# An antibody Fv against a phage XkdN-like protein

This site on the phage XkdN-like protein from Bacillota mixes lysines with acidic and amide side chains across helices and loops. A binder must pay for stripping water from these polar groups, and a charge that complements one residue may repel its neighbor.

Target sequence: MIEKLKLKVPIDINGETVNEIPYDFDVLTAKDKINVGKKFKAAGFTGSVQELDPDYHLFIFAEAVIKADKNITEQDVMRMSMKDTITASSLVRNYFFLDSEEFYRTITSEEESPK

Starting design: VH: EVQLVQSGAEVKKPGASVKVSCKASGYNFTLDWMYWVRQAPGQGLEWIGEIYPSDGDTNFNEKFKSRATLTVDTSTSTAYLELSSLRSEDTAVYYCARHGAAAYWGQGTLVTVSS VL: DIQMTQSPSSLSASVGDRVTITCKASQNIYNNLAWFQQKPGKAPKGLIYSASKLASGVPSRFSGSGSGTDFTLTISSLQPEDFATYYCQQDRGDVYTFGQGTKVEIK

Predicted starting complex, target first:
Amino acid sequence: MIEKLKLKVPIDINGETVNEIPYDFDVLTAKDKINVGKKFKAAGFTGSVQELDPDYHLFIFAEAVIKADKNITEQDVMRMSMKDTITASSLVRNYFFLDSEEFYRTITSEEESPK
Amino acid sequence: EVQLVQSGAEVKKPGASVKVSCKASGYNFTLDWMYWVRQAPGQGLEWIGEIYPSDGDTNFNEKFKSRATLTVDTSTSTAYLELSSLRSEDTAVYYCARHGAAAYWGQGTLVTVSS
Amino acid sequence: DIQMTQSPSSLSASVGDRVTITCKASQNIYNNLAWFQQKPGKAPKGLIYSASKLASGVPSRFSGSGSGTDFTLTISSLQPEDFATYYCQQDRGDVYTFGQGTKVEIK
């Protein structure tokens, strides 16, 4: 289902100022997750745990935007304000990655007290 | 300016293969899907498939999936369509096109299959 | 696959006429619909994207409307250069599909 993110700071897309961006999480597949991971690494994001990384979550959001409207590019999404980017990453984290966070928190707690 | 320049016309015998090239310029080749469409004489448009240049991911019309191969060479910003086991019904103009708000199309490549 | 059905298959019109072409999707495609114009011997040209947004450089006499499953391309005052075949295309799915085309001819 297509949802809308209402932007706190409008941006220009295809020569028009917009105050909302469509996205669709329900059409994303495991193949999409893997392919976005490749884009993320190609952009120079290496050595992180992707499922916990808010920047990876933003790349997933961009994919969900493109799935909802293929006339919007990844570059368009990357022009969103920091406030709207933080919201977009949180939407992805909350929709897909809460279980992963619980798992890694458990592992991190068992390894607590690094020197 | 965005340009898609395709290779020249081809004449093939049934059972042969053809490889059509599409050289892109004027935009970031790796950031947009490239798709292929054909048009038989006097007929409508038929979508063949698409490729994402940065990772080589593809989607195909099931009609062509067993015979069509899509590849890219990112160093030359060139996409390729290879169609095997040609039949007379494969006689058509083949187009490449870039996704986007003002989708850009190559000039077309006539492929004639005759004995 | 999402099937696209255009109506009519052809029409005859005079310069200055208002022309309406419809396109129906077999399932909800929201606003993920584009309109293309093709003249004989030429590649298709984008007119409308996102159902209603005019592509750059396209005359304002072209407009698109609709959402969901029912879409319309309108030419408010047909010009001599508008005699062509028009196609709708959905890009909602991973497999894109075109309508069968509508040929607009001189009356």

The structures here are computed rather than measured, so every effect on binding is a prediction. Numbering runs sequentially along each chain. Binder residues carry VH or VL, and residues without a chain label belong to the target. Each candidate is made from, and compared with, the best design so far, called the baseline.

## The light-chain loops beside K67 and A68

VL N32V, in CDR-L1, gives much lower predicted affinity. The asparagine hydrogen-bonds to the backbone of target A68, which a valine side chain cannot do. Losing that bond is a plausible cause, although the candidate has no reliably modeled pose to confirm it.

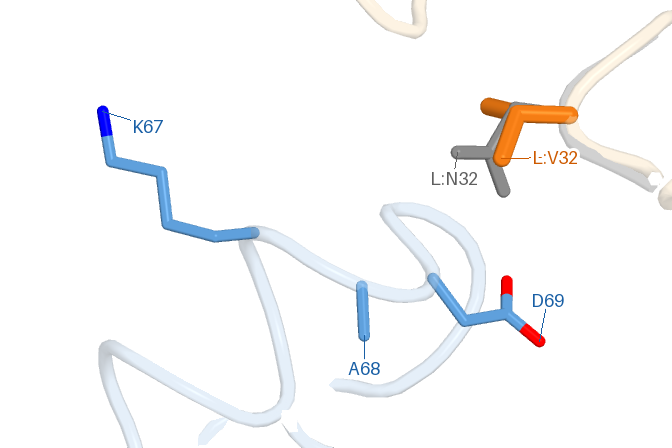
VL N32V is laid onto the earlier pose, with the old side chain in gray, the new one in orange and target K67, A68 and D69 in blue. In every panel, a dashed line is a polar contact in that particular model; the text goes by what most predictions agree on, which may be fewer bonds.

With VL D94Y, in CDR-L3, computed binding goes down. The aspartate forms a salt bridge with target K67, and tyrosine exchanges that charge for a bulky neutral ring. Where the ring settles is uncertain, so either charge or size could be responsible.

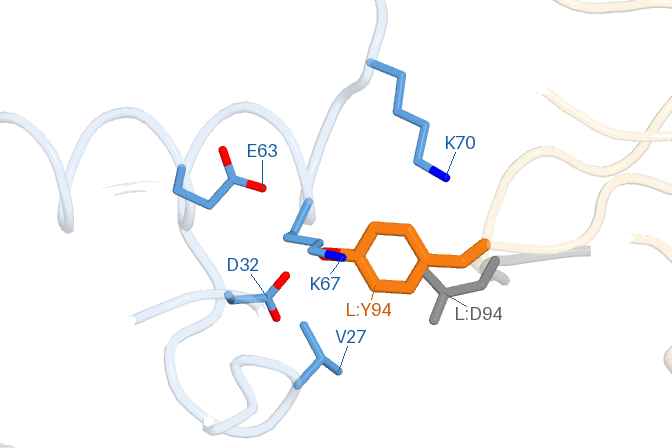
VL D94Y is laid onto the earlier pose near target E63, K67 and K70.

## CDR-H3, CDR-H2 and the surface around K70

VH A101G, in CDR-H3, has a positive predicted effect and enters the baseline. Alanine rests against target N14 and makes a backbone hydrogen bond to N71, whereas glycine only grazes both in this model. VL R92 and VL G93 also lose hydrogen bonds, and VL D94 loses its salt bridge. These contacts do not explain the gain; glycine may let the loop adopt a less strained shape.

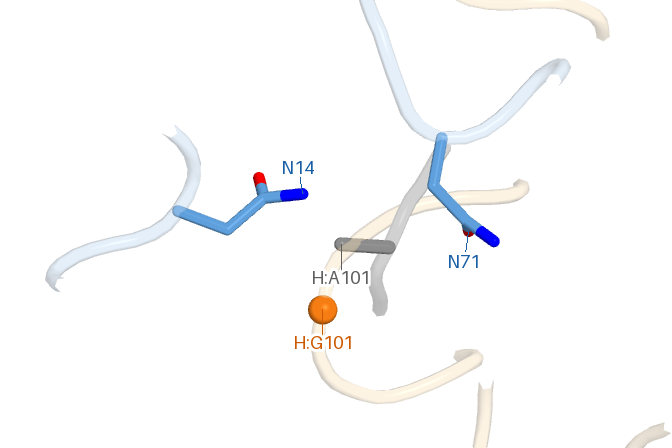
VH A101G is shown with target N14 and N71.

VH D57S, in CDR-H2, is disfavored by the calculation. The aspartate lies near the like charge of target D32, while serine removes that repulsion and just brushes N35. Hydrogen bonds also appear from VH H99, VL R92 and VL G93, so the contacts leave the decline unexplained. Perhaps the negative charge is useful overall among the nearby target lysines.

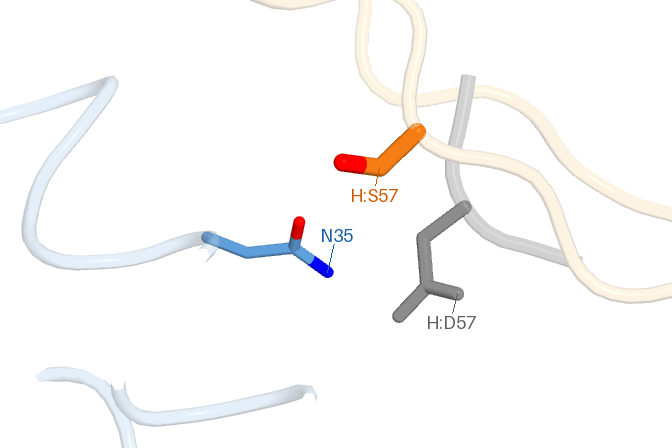
VH D57S is shown beside target N35.

For VH E50R, also in CDR-H2, the predicted effect is strongly negative. Glutamate makes a salt bridge with target K70, and the arginine candidate cannot be placed with confidence. The reversal probably turns attraction into repulsion while adding bulk beside the lysine.

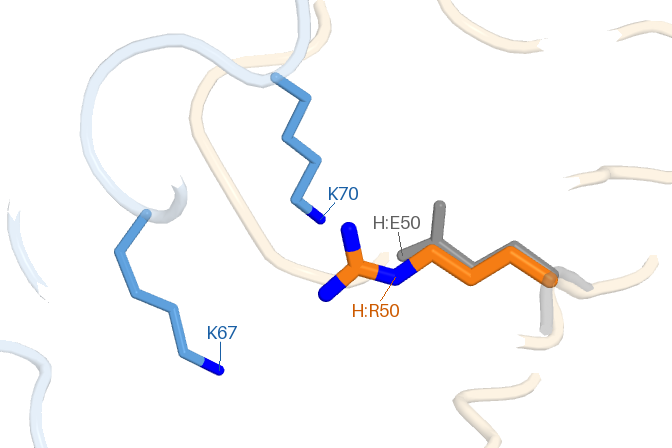
VH E50R is laid onto the earlier pose with target K67 and K70.

VH H99D in CDR-H3 and VL N32Y in CDR-L1 are together far inferior by the score. In the baseline, the histidine lies against target K70 and the asparagine bonds to the A68 backbone. No dependable pose emerges for the pair. Both interactions may be disrupted, but the cost cannot be assigned to either replacement.

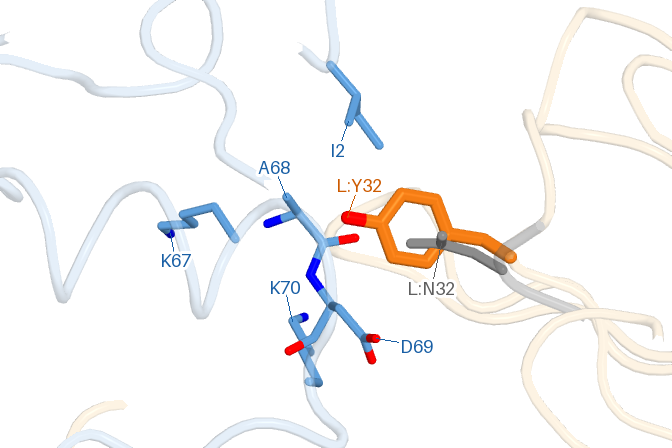
VL N32Y is laid onto the earlier pose near target K67, A68, D69 and K70.

VH G100F, in CDR-H3, lowers predicted affinity. Glycine's backbone hydrogen bond to target N71 gives way to phenylalanine packing against N14, N71 and T73. These loop residues are all polar, and covering them with a hydrophobic ring seems a poor trade for the bond.

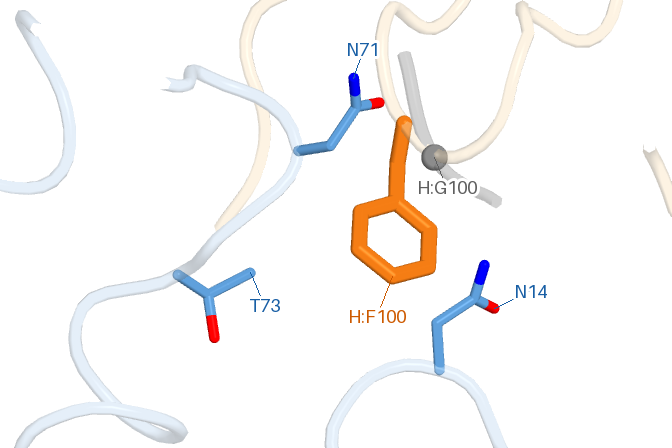
VH G100F is shown with target N14, N71 and T73.

With VH Y52R, in CDR-H2, computed binding goes up, and the replacement joins VH A101G in the baseline. Tyrosine makes only glancing contact with target K39, I66 and E74. Arginine forms a salt bridge with E63 on a target helix, which apparently outweighs its closeness to the positive K39.

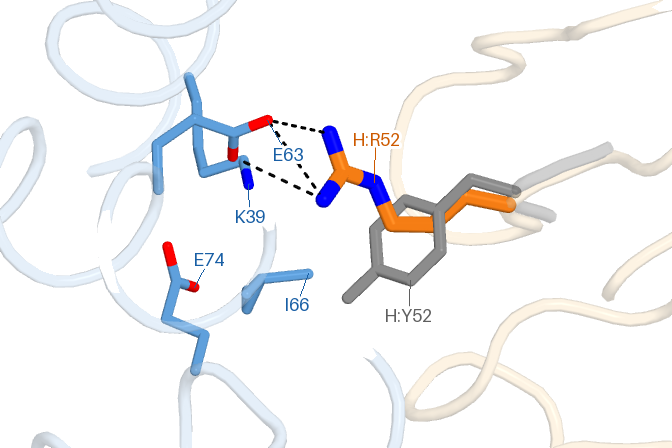
VH Y52R is shown among target K39, E63, I66 and E74.

## The target's N-terminus, A68 and the N14 and N71 loops

VL R92K, in CDR-L3, is strongly disfavored by the calculation. Arginine lies against target I2 and forms a salt bridge with D24, while the lysine candidate has no trustworthy pose. Since the charge is unchanged, the position may depend on arginine's reach and its flat guanidinium group, which can pack and donate hydrogen bonds at once.

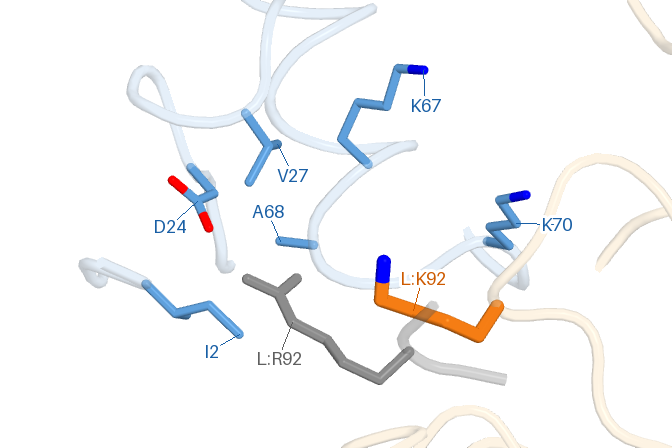
VL R92K is shown near target I2, D24, V27 and K67.

Combining VH N28Y in CDR-H1 with VL N32Q in CDR-L1 makes predicted affinity much lower. VH N28 has no stable target contact, and the tyrosine reaches Q75. The glutamine keeps the hydrogen bond to the A68 backbone and adds packing there. Elsewhere, VH W33 loses its packing against K70, as does VL K53 against E16. The larger side chains may shift the Fv, though their separate effects are unknown.

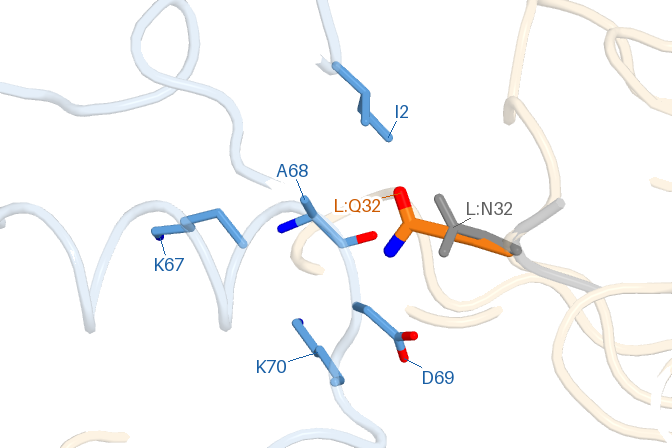
VL N32Q is shown with target I2, K67, A68, D69 and K70.

VH G101L together with VL S50G, in CDR-L2, sends computed binding sharply down. In the current baseline, VH G101 makes a backbone hydrogen bond to target N71, and VL S50 only skims D69 and N71. The new pose is uncertain. Leucine might crowd CDR-H3, but the pair does not isolate that effect.

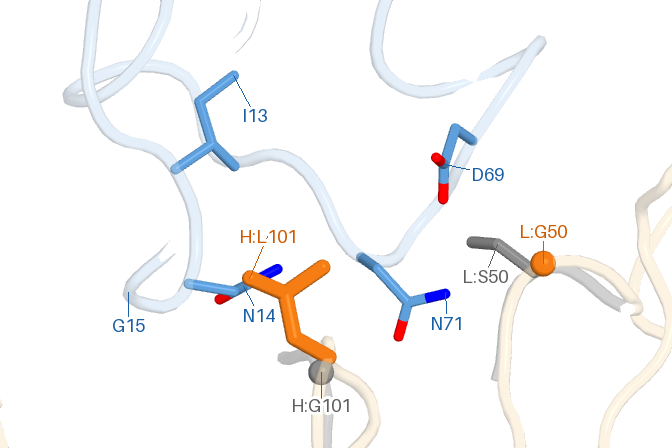
VH G101L and VL S50G are laid onto the earlier pose near target N14, D69 and N71.

VH G101F alone has a strongly negative predicted effect. The ring presses against target I13, N14 and N71, replacing the backbone bond to N71. Packing is again lost between VH W33 and K70 and between VL K53 and E16. This suggests that bulk here is accommodated at the expense of the wider interface.

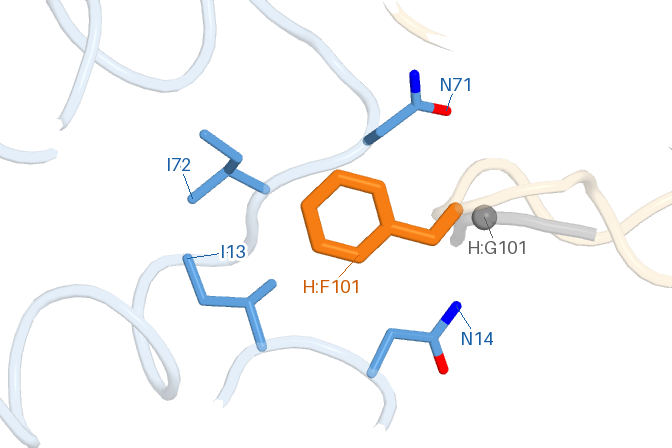
VH G101F is shown with target I13, N14, N71 and I72.

VL Y30L, in CDR-L1, is far inferior by the score. Tyrosine both packs against target I2 and hydrogen-bonds to its backbone. Leucine offers neither an aromatic face nor a hydroxyl, which may account for the drop, although its own contacts cannot be modeled reliably.

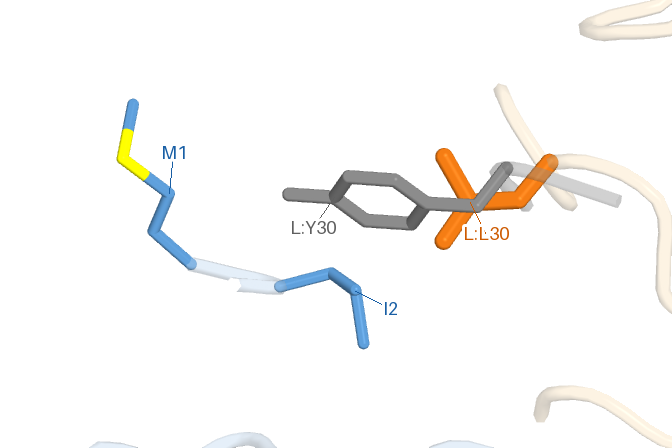
VL Y30L is shown beside target M1 and I2.

For VH G101V with VL R92Y, predicted affinity is much lower. Valine packs against target N14 and N71, but the backbone bonds to N71 from this position and VH G100 disappear. Tyrosine keeps contact with I2 while trading the D24 salt bridge for a hydrogen bond. VL K53 loses its packing against E16, and new hydrogen bonds elsewhere to K31, N35 and N71 apparently fail to compensate. Either replacement could contribute.

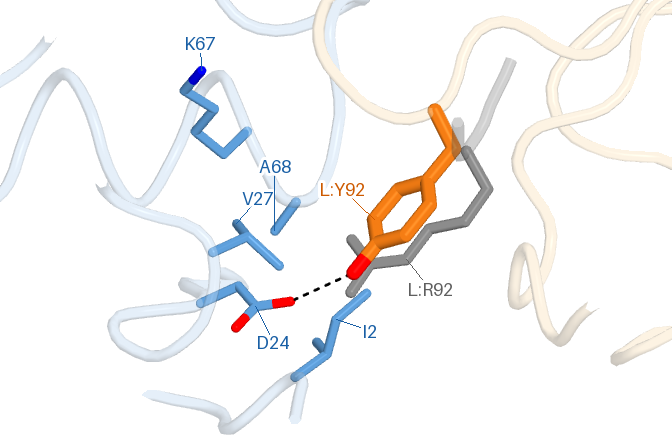
VL R92Y is shown near target I2, D24, V27 and K67.

## The heavy-chain loops, from T73 to the charged helices

VH D32Y in CDR-H1 and VH N59G in CDR-H2 are together favored by the calculation, and both enter the baseline. Tyrosine packs against target T73, which the aspartate hardly reaches, while glycine gives up a faint contact with K70. VH D57 gains a salt bridge to K67 and VL Y49 settles against N71, although VH R52 nears the like charge of K67 and VL Y96 loses its packing against K70. The benefit could come from the ring, a more adaptable CDR-H2 or both.

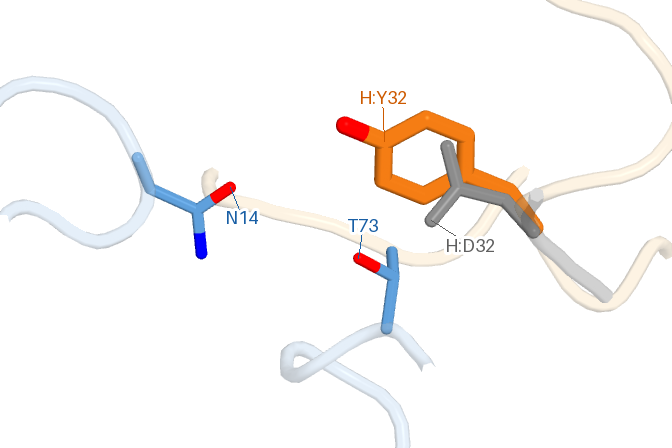
VH D32Y is shown with target N14 and T73.

VH R52N has a negative predicted effect. The short, neutral asparagine escapes arginine's proximity to target K39 and K67, but forfeits the E63 salt bridge and finds no lasting partner. VH E50 and VH D55 also lose packing against K70 and K39, respectively. The bridge may therefore help seat the whole loop.

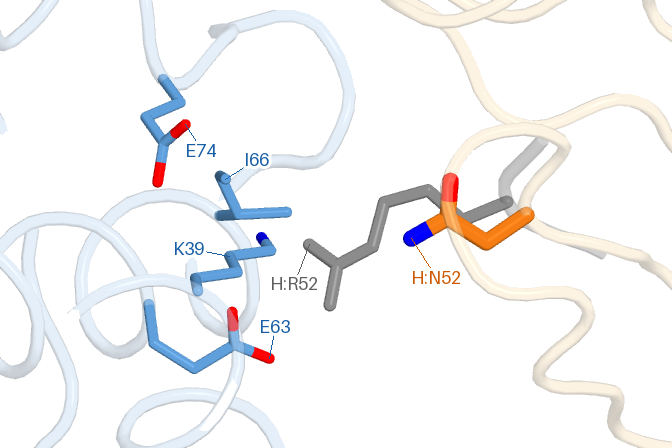
VH R52N is shown among target K39, E63, I66 and E74.

VH G101S leaves computed binding essentially unchanged, and the baseline keeps glycine. Serine rests against target N14 in place of the backbone bond to N71. Since glycine outperforms alanine in an earlier baseline, size is probably only part of the explanation, and serine's polarity may suit the neighboring amides.

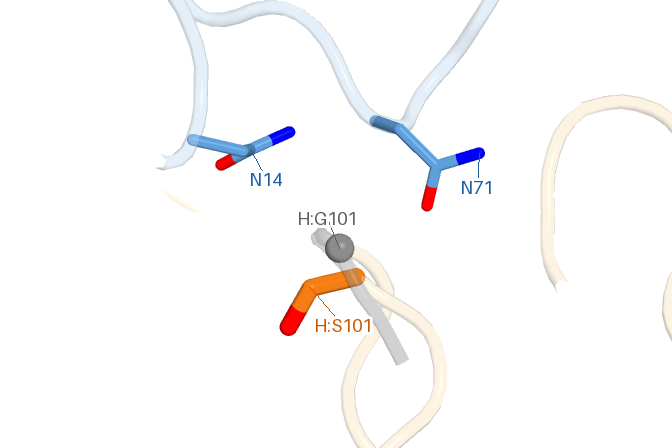
VH G101S is shown with target N14 and N71.

With VH R52E, predicted affinity is lower. Arginine pairs with target E63 and sits near K39, whereas glutamate pairs with K39 and faces the like charge of E63. VH D57 moves away from E63 but also loses its salt bridge to K67. Pairing with E63 appears the better use of this position.

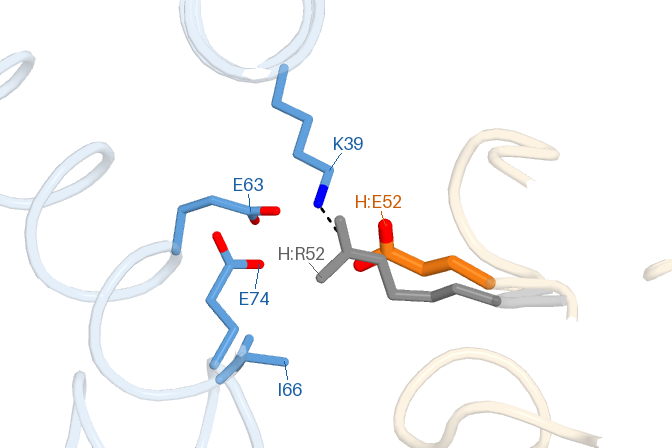
VH R52E is shown among target K39, E63, I66 and E74.

## The whole interface

The best design carries VH D32Y, VH Y52R, VH N59G and VH A101G, with VL unchanged. Its predicted affinity is much higher than that of the starting design, and its interface is modeled with confidence.

Final design: VH: EVQLVQSGAEVKKPGASVKVSCKASGYNFTLYWMYWVRQAPGQGLEWIGEIRPSDGDTGFNEKFKSRATLTVDTSTSTAYLELSSLRSEDTAVYYCARHGGAAYWGQGTLVTVSS VL: DIQMTQSPSSLSASVGDRVTITCKASQNIYNNLAWFQQKPGKAPKGLIYSASKLASGVPSRFSGSGSGTDFTLTISSLQPEDFATYYCQQDRGDVYTFGQGTKVEIK

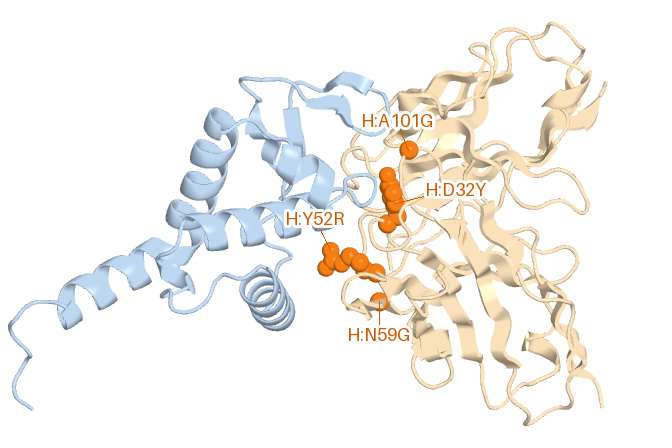
The final complex shows the target in pale blue and the binder in pale orange, with side chains that differ from the start as orange spheres.

The predictions favor a binder that surrounds target K70 with an acid and aromatic side chains. VH E50 supplies the salt bridge, VH W33 and VH H99 the packing, and VL Y96 a hydrogen bond. Beside them, glycines at VH 100 and VH 101 let the backbone bond to N71, with serine tolerated at VH 101.

On the charged helices, the calculation prefers arginine at VH 52 for E63 and aspartate at VH 57, which bridges to K31 and K67, while VH D55 pairs with K39. Tyrosine at VH 32, against T73, and glycine at VH 59 are supported only as a pair. In the light chain, the predictions favor keeping aromatic VL Y30 at M1 and I2, the short amide of VL N32 at the A68 backbone, and VL R92 at I2 and D24. VL D94 is also preferred to tyrosine in the starting design, though its salt bridge does not persist.

The changes to avoid, by these predictions, are hydrophobic bulk at VH 100 or VH 101, charge reversal at VH E50 or VH R52, and even the seemingly conservative lysine at VL 92. Extra local packing is a poor guide on this polar surface when it comes at the cost of backbone hydrogen bonds or established contacts elsewhere.